The target is protein MIX23 from Strongyloidea, possibly a single domain of it.

Target sequence: MSSSAQVDCKDLAAFMTRLGALRKADDSVIIELNDALPTQSFHPKNSRATCEHVGKRLAELQLERIALIERCLSENQQQENSVPQGTMEARLLRNTIRQIRAEFEVEEIIGARTRKAVDERCGKIF

Starting nanobody, numbered sequentially along the chain: QVQLQESGGGLVMTGGSLRLSCAVSGRSVRFFDKAWFRQAPGKEREFVSGMDAMEGETYSADSVKDRFTISRDKTKNTVYLQMNSLKPEDTAVYYCAAGRLSYSDDQVKPESYDYWGQGTQVTVSS

Here is the predicted structure of the unmutated complex.
């Protein structure tokens, strides 16, 4: 069960730590897949159920990470709107926003990697 | 939050071409698989072409695979359906759909997709 504790989105380090923990959770699911289906050479009768479970779990984890990124992006954008343009504070907030927004690109890379790992054991959906 | 808006439909002569566009709002939509469906009068909604969100792999129905191509522009958050060599039987309302498909989902079934546009009419005349 994932923690329900809210991250303080004003603290970039706390955000990155929480996001990293959620990203590491994918490793446990991939290990489960590899343990259940080390190759496509034997007893395929359980492979569909395992593939469905692992695929769903990885999708749920990524959606949780995306929701965290969206929330923290929104909160920092709201804070930026409350400070005067041209200040150091505004510049630091813009840098924080840029870093949080970039985490969507990292999620795309992770999604491609995990989809490939599942496809190699389970076959492609498309 | 996720919204899909189709455009590009219209009247075209047999043998002609059209490009449909599906503008997708929301940054998280880039993580959703996309598909085009169509529905002719008196018929059920049928799958046309789909694209995996992560690696961009595509699949098209046999009836259109040599003539229709799904593509995307990540920069504009837009999915396209290029329709060439149009025939009267291609006349239908075309729908853009988005969802997070896993191994348990069937890409050709409308039930696999959570979000739908309002549709755009394509009419192919003799």
């Amino acid at each position: 069960m994932s923690s329900s504790a809210q991250v303080d989105c004003k603290d970039l380090a706390a955000f990155m730590t929480r996001l990293g923990a959620l990203r590491k959770a994918d490793d446990s699911v991939i290990i489960e897949l590899n343990d259940a289906l080390p190759t496509q050479s034997f007893h395929p009768k359980n492979s569909r159920a395992t593939c469905e479970h692992v695929g769903k779990r990885l999708a749920e984890l990524q959606l949780e990470r995306i929701a965290l990124i969206e929330r923290c992006l929104s909160e920092n954008q709201q804070q930026e709107n409350s400070v005067p343009q041209g200040t150091m504070e505004a510049r630091l907030l813009r840098n924080t926003i840029r870093q949080i927004r970039a985490e969507f690109e990292v999620e795309e890379i992770i999604g491609a990697r995990t989809r490939k790992a599942v496809d190699e054991r389970c076959g492609k959906i498309f | 939050q996720v919204q899909l808006q189709e455009s590009g439909g219209g009247l075209v002569m047999t043998g002609g071409s059209l490009r449909l566009s599906c503008a997708v709002s929301g940054r998280s939509v880039r993580f959703f698989d996309k598909a085009w469906f169509r529905q002719a009068p008196g018929k059920e909604r049928e799958f046309v072409s789909g694209m995996d969100a992560m690696e961009g792999e595509t699949y098209s129905a046999d009836s259109v695979k040599d003539r229709f191509t799904i593509s995307r522009d990540k920069t504009k958050n837009t999915v396209y359906l290029q329709m060439n060599s149009l025939k009267p039987e291609d006349t239908a309302v075309y729908y853009c759909a988005a969802g997070r498909l896993s191994y348990s989902d069937d890409q050709v079934k409308p039930e696999s997709y959570d979000y739908w546009g309002q549709g755009t009419q394509v009419t192919v005349s003799s």

All structures and binding effects described here are predicted by computation rather than measured.

## Variant 1: D52V

Due to D52V in the binder's CDR2, the predicted interaction is reinforced. The aspartate forms a salt bridge with target R115 and lies against target F126, whereas valine packs against both. Binder M54 gains contact with target E108, and binder D33 loses contact with F126. The salt bridge appears dispensable, perhaps because an uncharged residue is easier to bury beside an aromatic ring. This variant becomes the template.

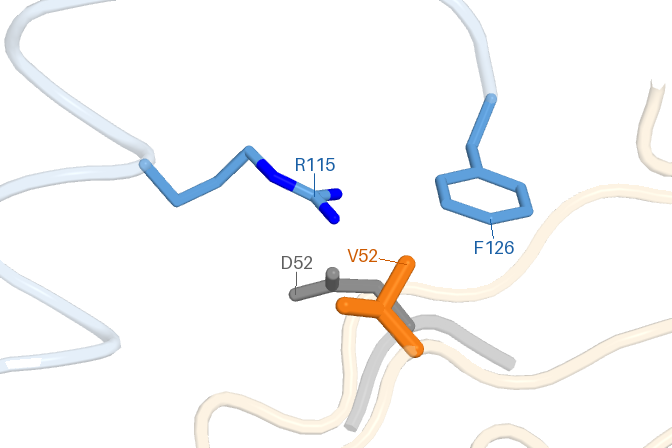
D52V with the old side chain in gray, the new one in orange and target R115 and F126 in blue. The close-ups each come from a single predicted structure, whose polar contacts are dashed; the text goes by what most predictions agree on, which may be fewer bonds.

## Variant 2: Y59Q

The Y59Q mutant looks comparable to the template in the model. The CDR2 tyrosine rests against target F126, which glutamine only grazes. This aromatic contact seems to contribute little, and Y59 is retained.

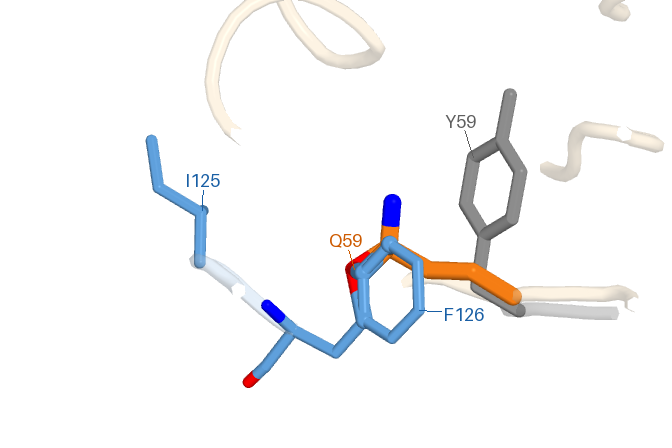
Y59Q with target I125 and F126.

## Variant 3: L101G

Per the model, L101G in CDR3 probably impairs recognition of the target severely. The leucine makes only marginal contact with target R115 and F126, yet the glycine variant has no reliable binding pose. Lost contacts hardly explain this, but glycine's backbone freedom may let the loop stray from its binding conformation. The template is unchanged.

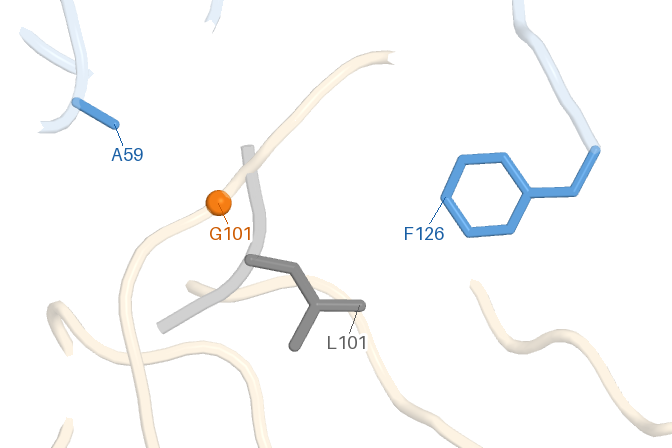
L101G with target A59 and F126.

## Variant 4: R100N

After R100N in CDR3, the predicted affinity is lower. The arginine packs against target L63, while the asparagine variant cannot be placed with confidence. Arginine's long aliphatic stem probably offers the leucine a nonpolar surface that short, polar asparagine cannot. R100 stays.

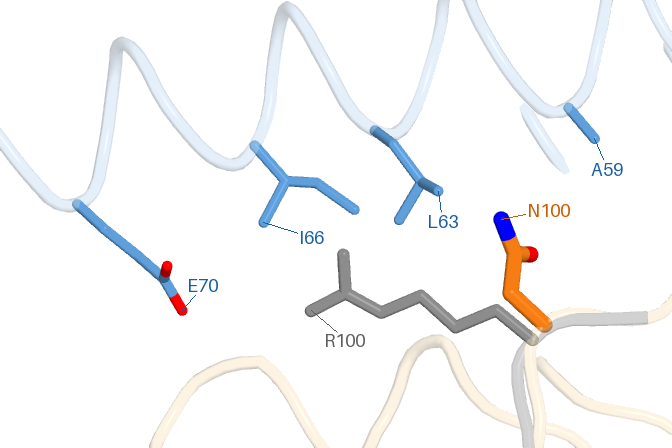
R100N with target A59, L63, I66 and E70.

## Variant 5: E55N/S104L

Due to E55N/S104L, the modelled interaction is greatly undermined. In the template, CDR2 residue E55 contacts target A112 and lies near the like-charged target D119, and CDR3 residue S104 touches target E52. The variant yields no dependable pose. Removing the acid should relieve repulsion, while leucine may be too bulky or nonpolar for the serine's site, but their effects cannot be separated. Neither replacement is kept.

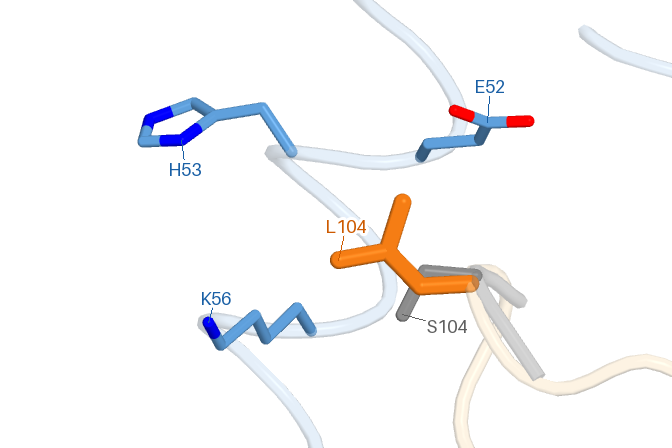
S104L with target E52, H53 and K56, the variant being laid onto the earlier design's pose.

## Variant 6: Y103F

The Y103F mutant looks like a step backward in predicted binding. The CDR3 tyrosine packs against target C51, E52, C122 and I125 and hydrogen-bonds to the C122 backbone. Phenylalanine gives up these contacts and lies against target V118 instead, and a new salt bridge from binder R27 to target E70 does not compensate. Because only the hydroxyl is removed, that group probably helps to seat the ring. Y103 is retained.

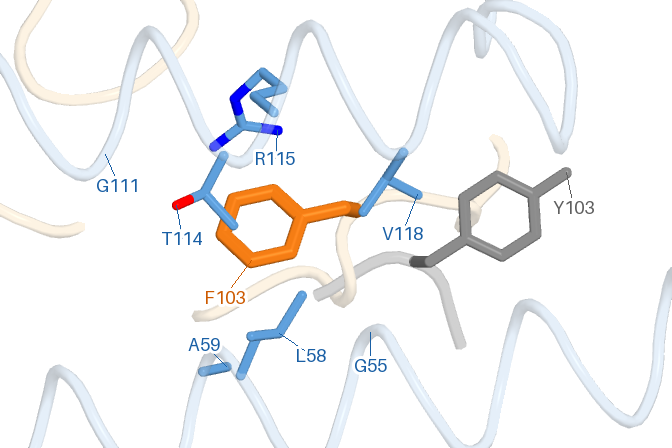
Y103F with target G55, L58, A59, G111, T114, R115 and V118.

## Variant 7: R27Y/Y103V

Per the model, R27Y/Y103V probably weakens recognition of the target by a large margin. CDR1 residue R27 lies against target E70 in the template, and binder Y103 makes its contacts around target C122. With both replaced, no convincing pose emerges. Valine lacks tyrosine's ring and hydroxyl, making it a plausible cause, although R27Y may also contribute. The template stands.

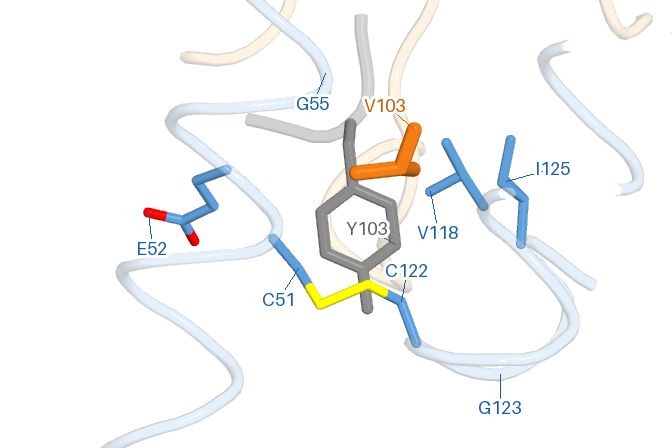
Y103V with target C51, E52, G55, V118, C122, G123 and I125.

## Variant 8: R27S

After R27S in CDR1, the computed affinity is about the same. Arginine packs against target E70, and serine hydrogen-bonds to it instead. A small polar residue thus appears to serve as well as a long basic one. The template keeps R27.

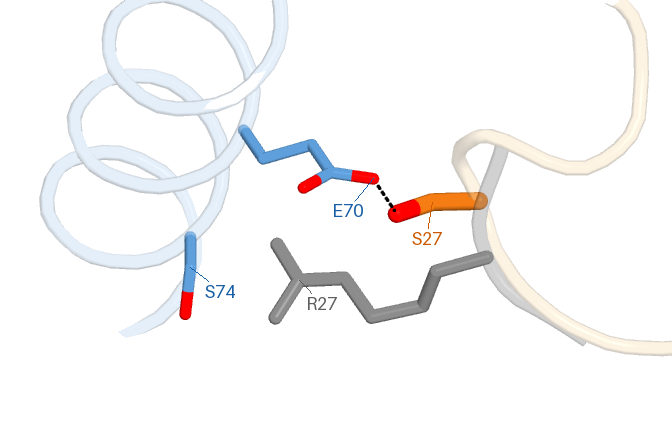
R27S with target E70 and S74.

## Variant 9: M54N/L101P

Due to M54N/L101P, the interaction is predicted to strengthen. In CDR2, methionine packs against target E108 and G111, while asparagine keeps the G111 contact and hydrogen-bonds to target Q62. In CDR3, proline settles against target A59, replacing leucine's glancing contacts with target R115 and F126.

The pose also shifts. Binder R27 and R72 form salt bridges with target E70 and E108, respectively, and binder E57 meets target F126. Binder S28 loses its hydrogen bond to E70, and binder Y103 loses its contact with target C51 and its bond to the target C122 backbone. Loop stiffening by proline would fit the glycine result at position 101, but neither replacement can be credited alone. Both enter the template.

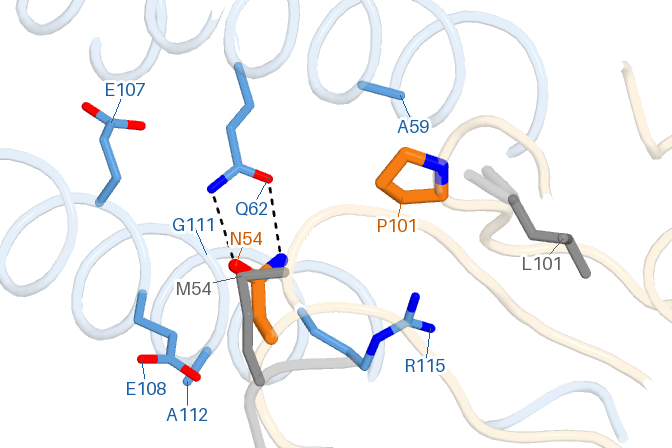
M54N/L101P with target A59, Q62, E107, E108, G111, A112 and R115.

## Variant 10: V52G

The V52G mutant looks equivalent to the template in predicted binding. Valine in CDR2 packs against target R115 and F126, whereas glycine only brushes R115. Binder K74 gains a salt bridge with target E105, and binder E57 loses contact with F126. The earlier gain at position 52 may therefore owe more to removing aspartate than to valine's packing. V52 remains.

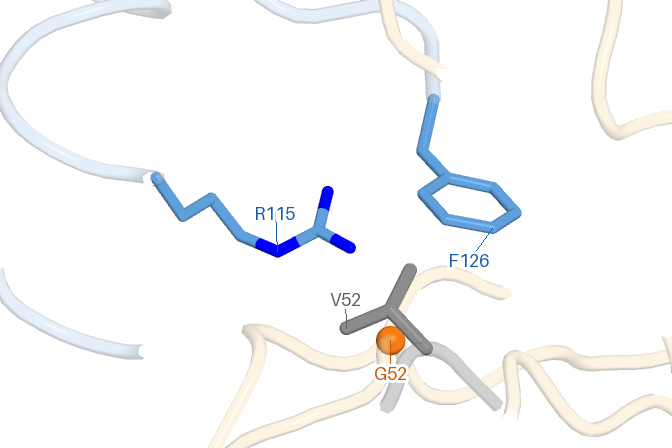
V52G with target R115 and F126.

## Variant 11: E55G

Per the model, E55G in CDR2 probably enhances recognition of the target. Glutamate packs against target A112, while glycine makes only faint contact with it and with target E108. Added contacts do not account for the gain, which may come from removing bulk and negative charge beside an acidic stretch of helix. The replacement is carried forward.

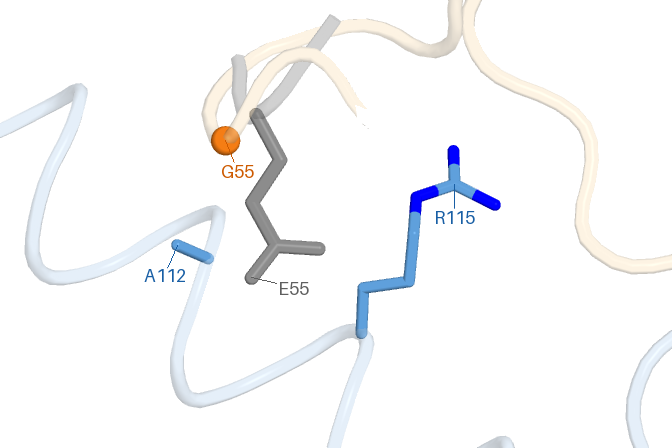
E55G with target A112 and R115.

## Variant 12: S28V

After S28V in CDR1, the predicted affinity is essentially unchanged. Serine scarcely reaches target E70, while valine packs against both E70 and target I66. However, binder R30 loses packing against target E108, binder D33 its salt bridge with target R115, and binder V52 its contact with target F126. These losses may offset the local gain, and S28 is kept.

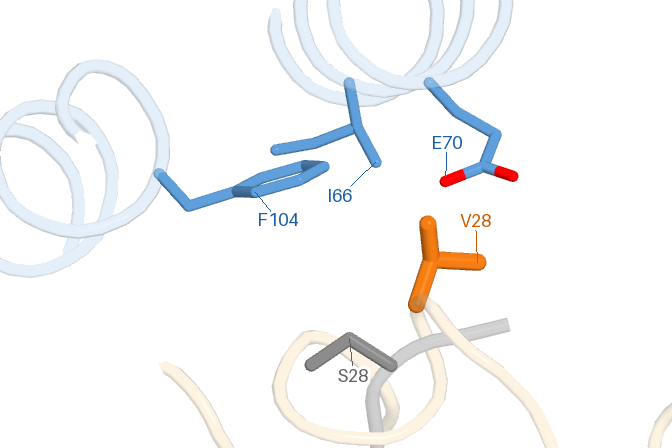
S28V with target I66, E70 and F104.

## Variant 13: N54Y/Y103R

Due to N54Y/Y103R, the computed interaction is undermined. At CDR2 position 54, tyrosine preserves asparagine's hydrogen bond to target Q62 and its packing against target E108 and G111, and adds target A112. At CDR3 position 103, tyrosine packs against target G55, R115 and V118, whereas arginine retains only V118 and hydrogen-bonds to the target C122 backbone. Binder V52 and E57 both lose target F126, although E57 also escapes the like charge of target D119. Loss of the ring at 103 is a likely but unisolated cause. Neither replacement is adopted.

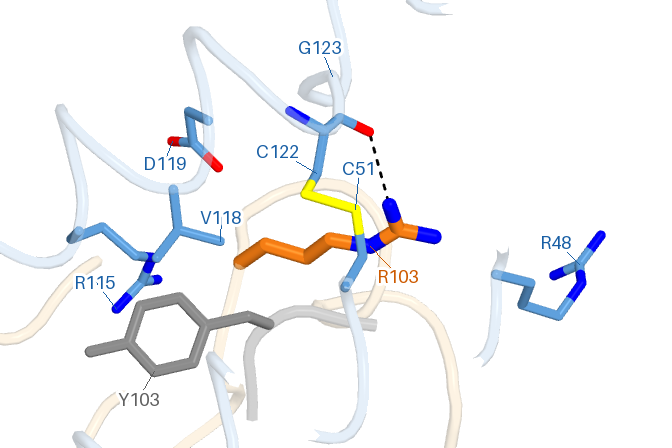
Y103R with target R48, C51, R115, V118, D119, C122 and G123.

## Variant 14: G55F

The G55F mutant looks like a setback in the model. The CDR2 glycine is barely in contact with target E108 and A112, while phenylalanine packs against both and against target I109. The extra contact does not explain the decline. The ring may sit poorly beside the acid, or the loop may need glycine's backbone freedom. Binder G55 is retained.

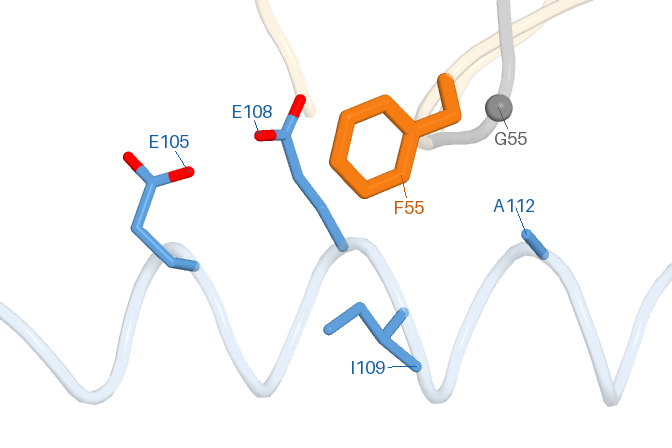
G55F with target E105, E108, I109 and A112.

## Variant 15: D105G/D114S

Per the model, D105G/D114S in CDR3 probably leaves recognition of the target intact. Binder D105 forms a salt bridge with target R48 and packs against target I125, while glycine keeps only a trace of the I125 contact. Neither aspartate nor serine at binder position 114 engages the target consistently. The salt bridge appears expendable, at least in this combination. The template is unchanged.

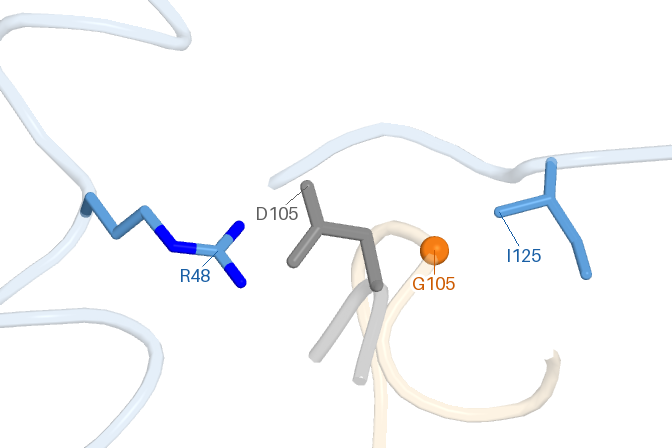
D105G with target R48 and I125.

## Variant 16: F31Y

After F31Y in CDR1, the expected affinity is lower. Phenylalanine packs against target I66, F104, E107 and E108. Tyrosine keeps these contacts, reaches target Q62 and hydrogen-bonds to the F104 backbone, while binder Q107 gains contact with target F126. The contacts alone would suggest a gain, so burying a hydroxyl in this partly nonpolar site may cost more than the bond returns. F31 stays.

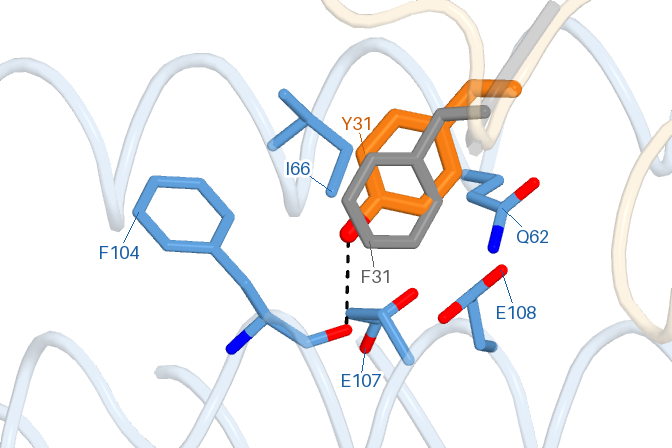
F31Y with target Q62, I66, F104, E107 and E108.

## Variant 17: D105G/K109P

Due to D105G/K109P in CDR3, the predicted interaction is reinforced. Binder position 105 trades its salt bridge with target R48 and its packing against target I125 for a backbone hydrogen bond to target R115. Neither lysine nor proline at binder position 109 makes a persistent target contact. Binder N54, P101 and Y103 gain packing against target R115, Q62 and L58, respectively, while binder D33 loses its salt bridge with R115.

D105G brings no gain when paired with D114S, so proline may help by shaping the loop, although K109P is not tested alone. Both replacements are kept.

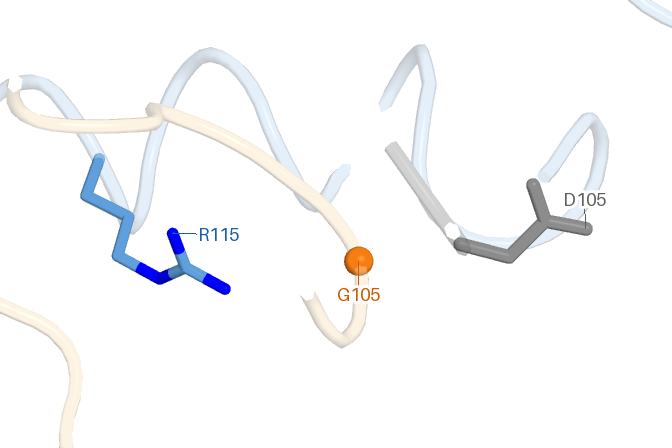
D105G with target R115, the old binder being laid onto the new pose.

## Final design and target preferences

The best design is variant 17, which carries D52V/M54N/E55G/L101P/D105G/K109P. It is predicted to bind far better than the starting nanobody, and its interface is modelled with confidence.

Final sequence: QVQLQESGGGLVMTGGSLRLSCAVSGRSVRFFDKAWFRQAPGKEREFVSGMVANGGETYSADSVKDRFTISRDKTKNTVYLQMNSLKPEDTAVYYCAAGRPSYSGDQVPPESYDYWGQGTQVTVSS

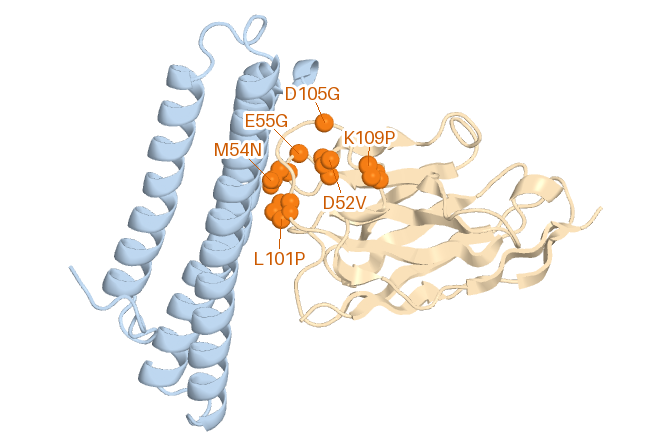
The final complex, with the target in pale blue, the binder in pale orange and side chains that differ from the start as orange spheres.

The predictions favor a binder that combines ring packing on the target's helices with well-placed polar groups. Binder F31 suits the site formed by target I66, F104, E107 and E108 best without a hydroxyl. Binder Y103, in contrast, appears to need one: it hydrogen-bonds to target Q62 while packing against target G55, L58, A59, T114, R115 and V118. Beside it, the long side chain of binder R100 covers target L63, and the rigid P101 meets target A59, Q62 and L63.

Target R115 is held by uncharged partners, through packing with binder V52 and N54 and hydrogen bonds with binder S102 and the G105 backbone. Binder N54 also bonds to target Q62, and the small, polar binder S104 bonds to target D119 and the G123 backbone. Basic residues complement the target's acids, with binder R30 and K74 pairing with E105 and E108, and binder R27 with E70, although serine also serves at 27.

The predictions also favor a small uncharged residue at binder position 52, glycine at 55, and glycine at 105 together with proline at 109. They weigh against acids at 52 and 55, phenylalanine at 55, tyrosine at 31, asparagine at 100, glycine at 101 and replacement of Y103. Additional contacts alone do not ensure better predicted binding.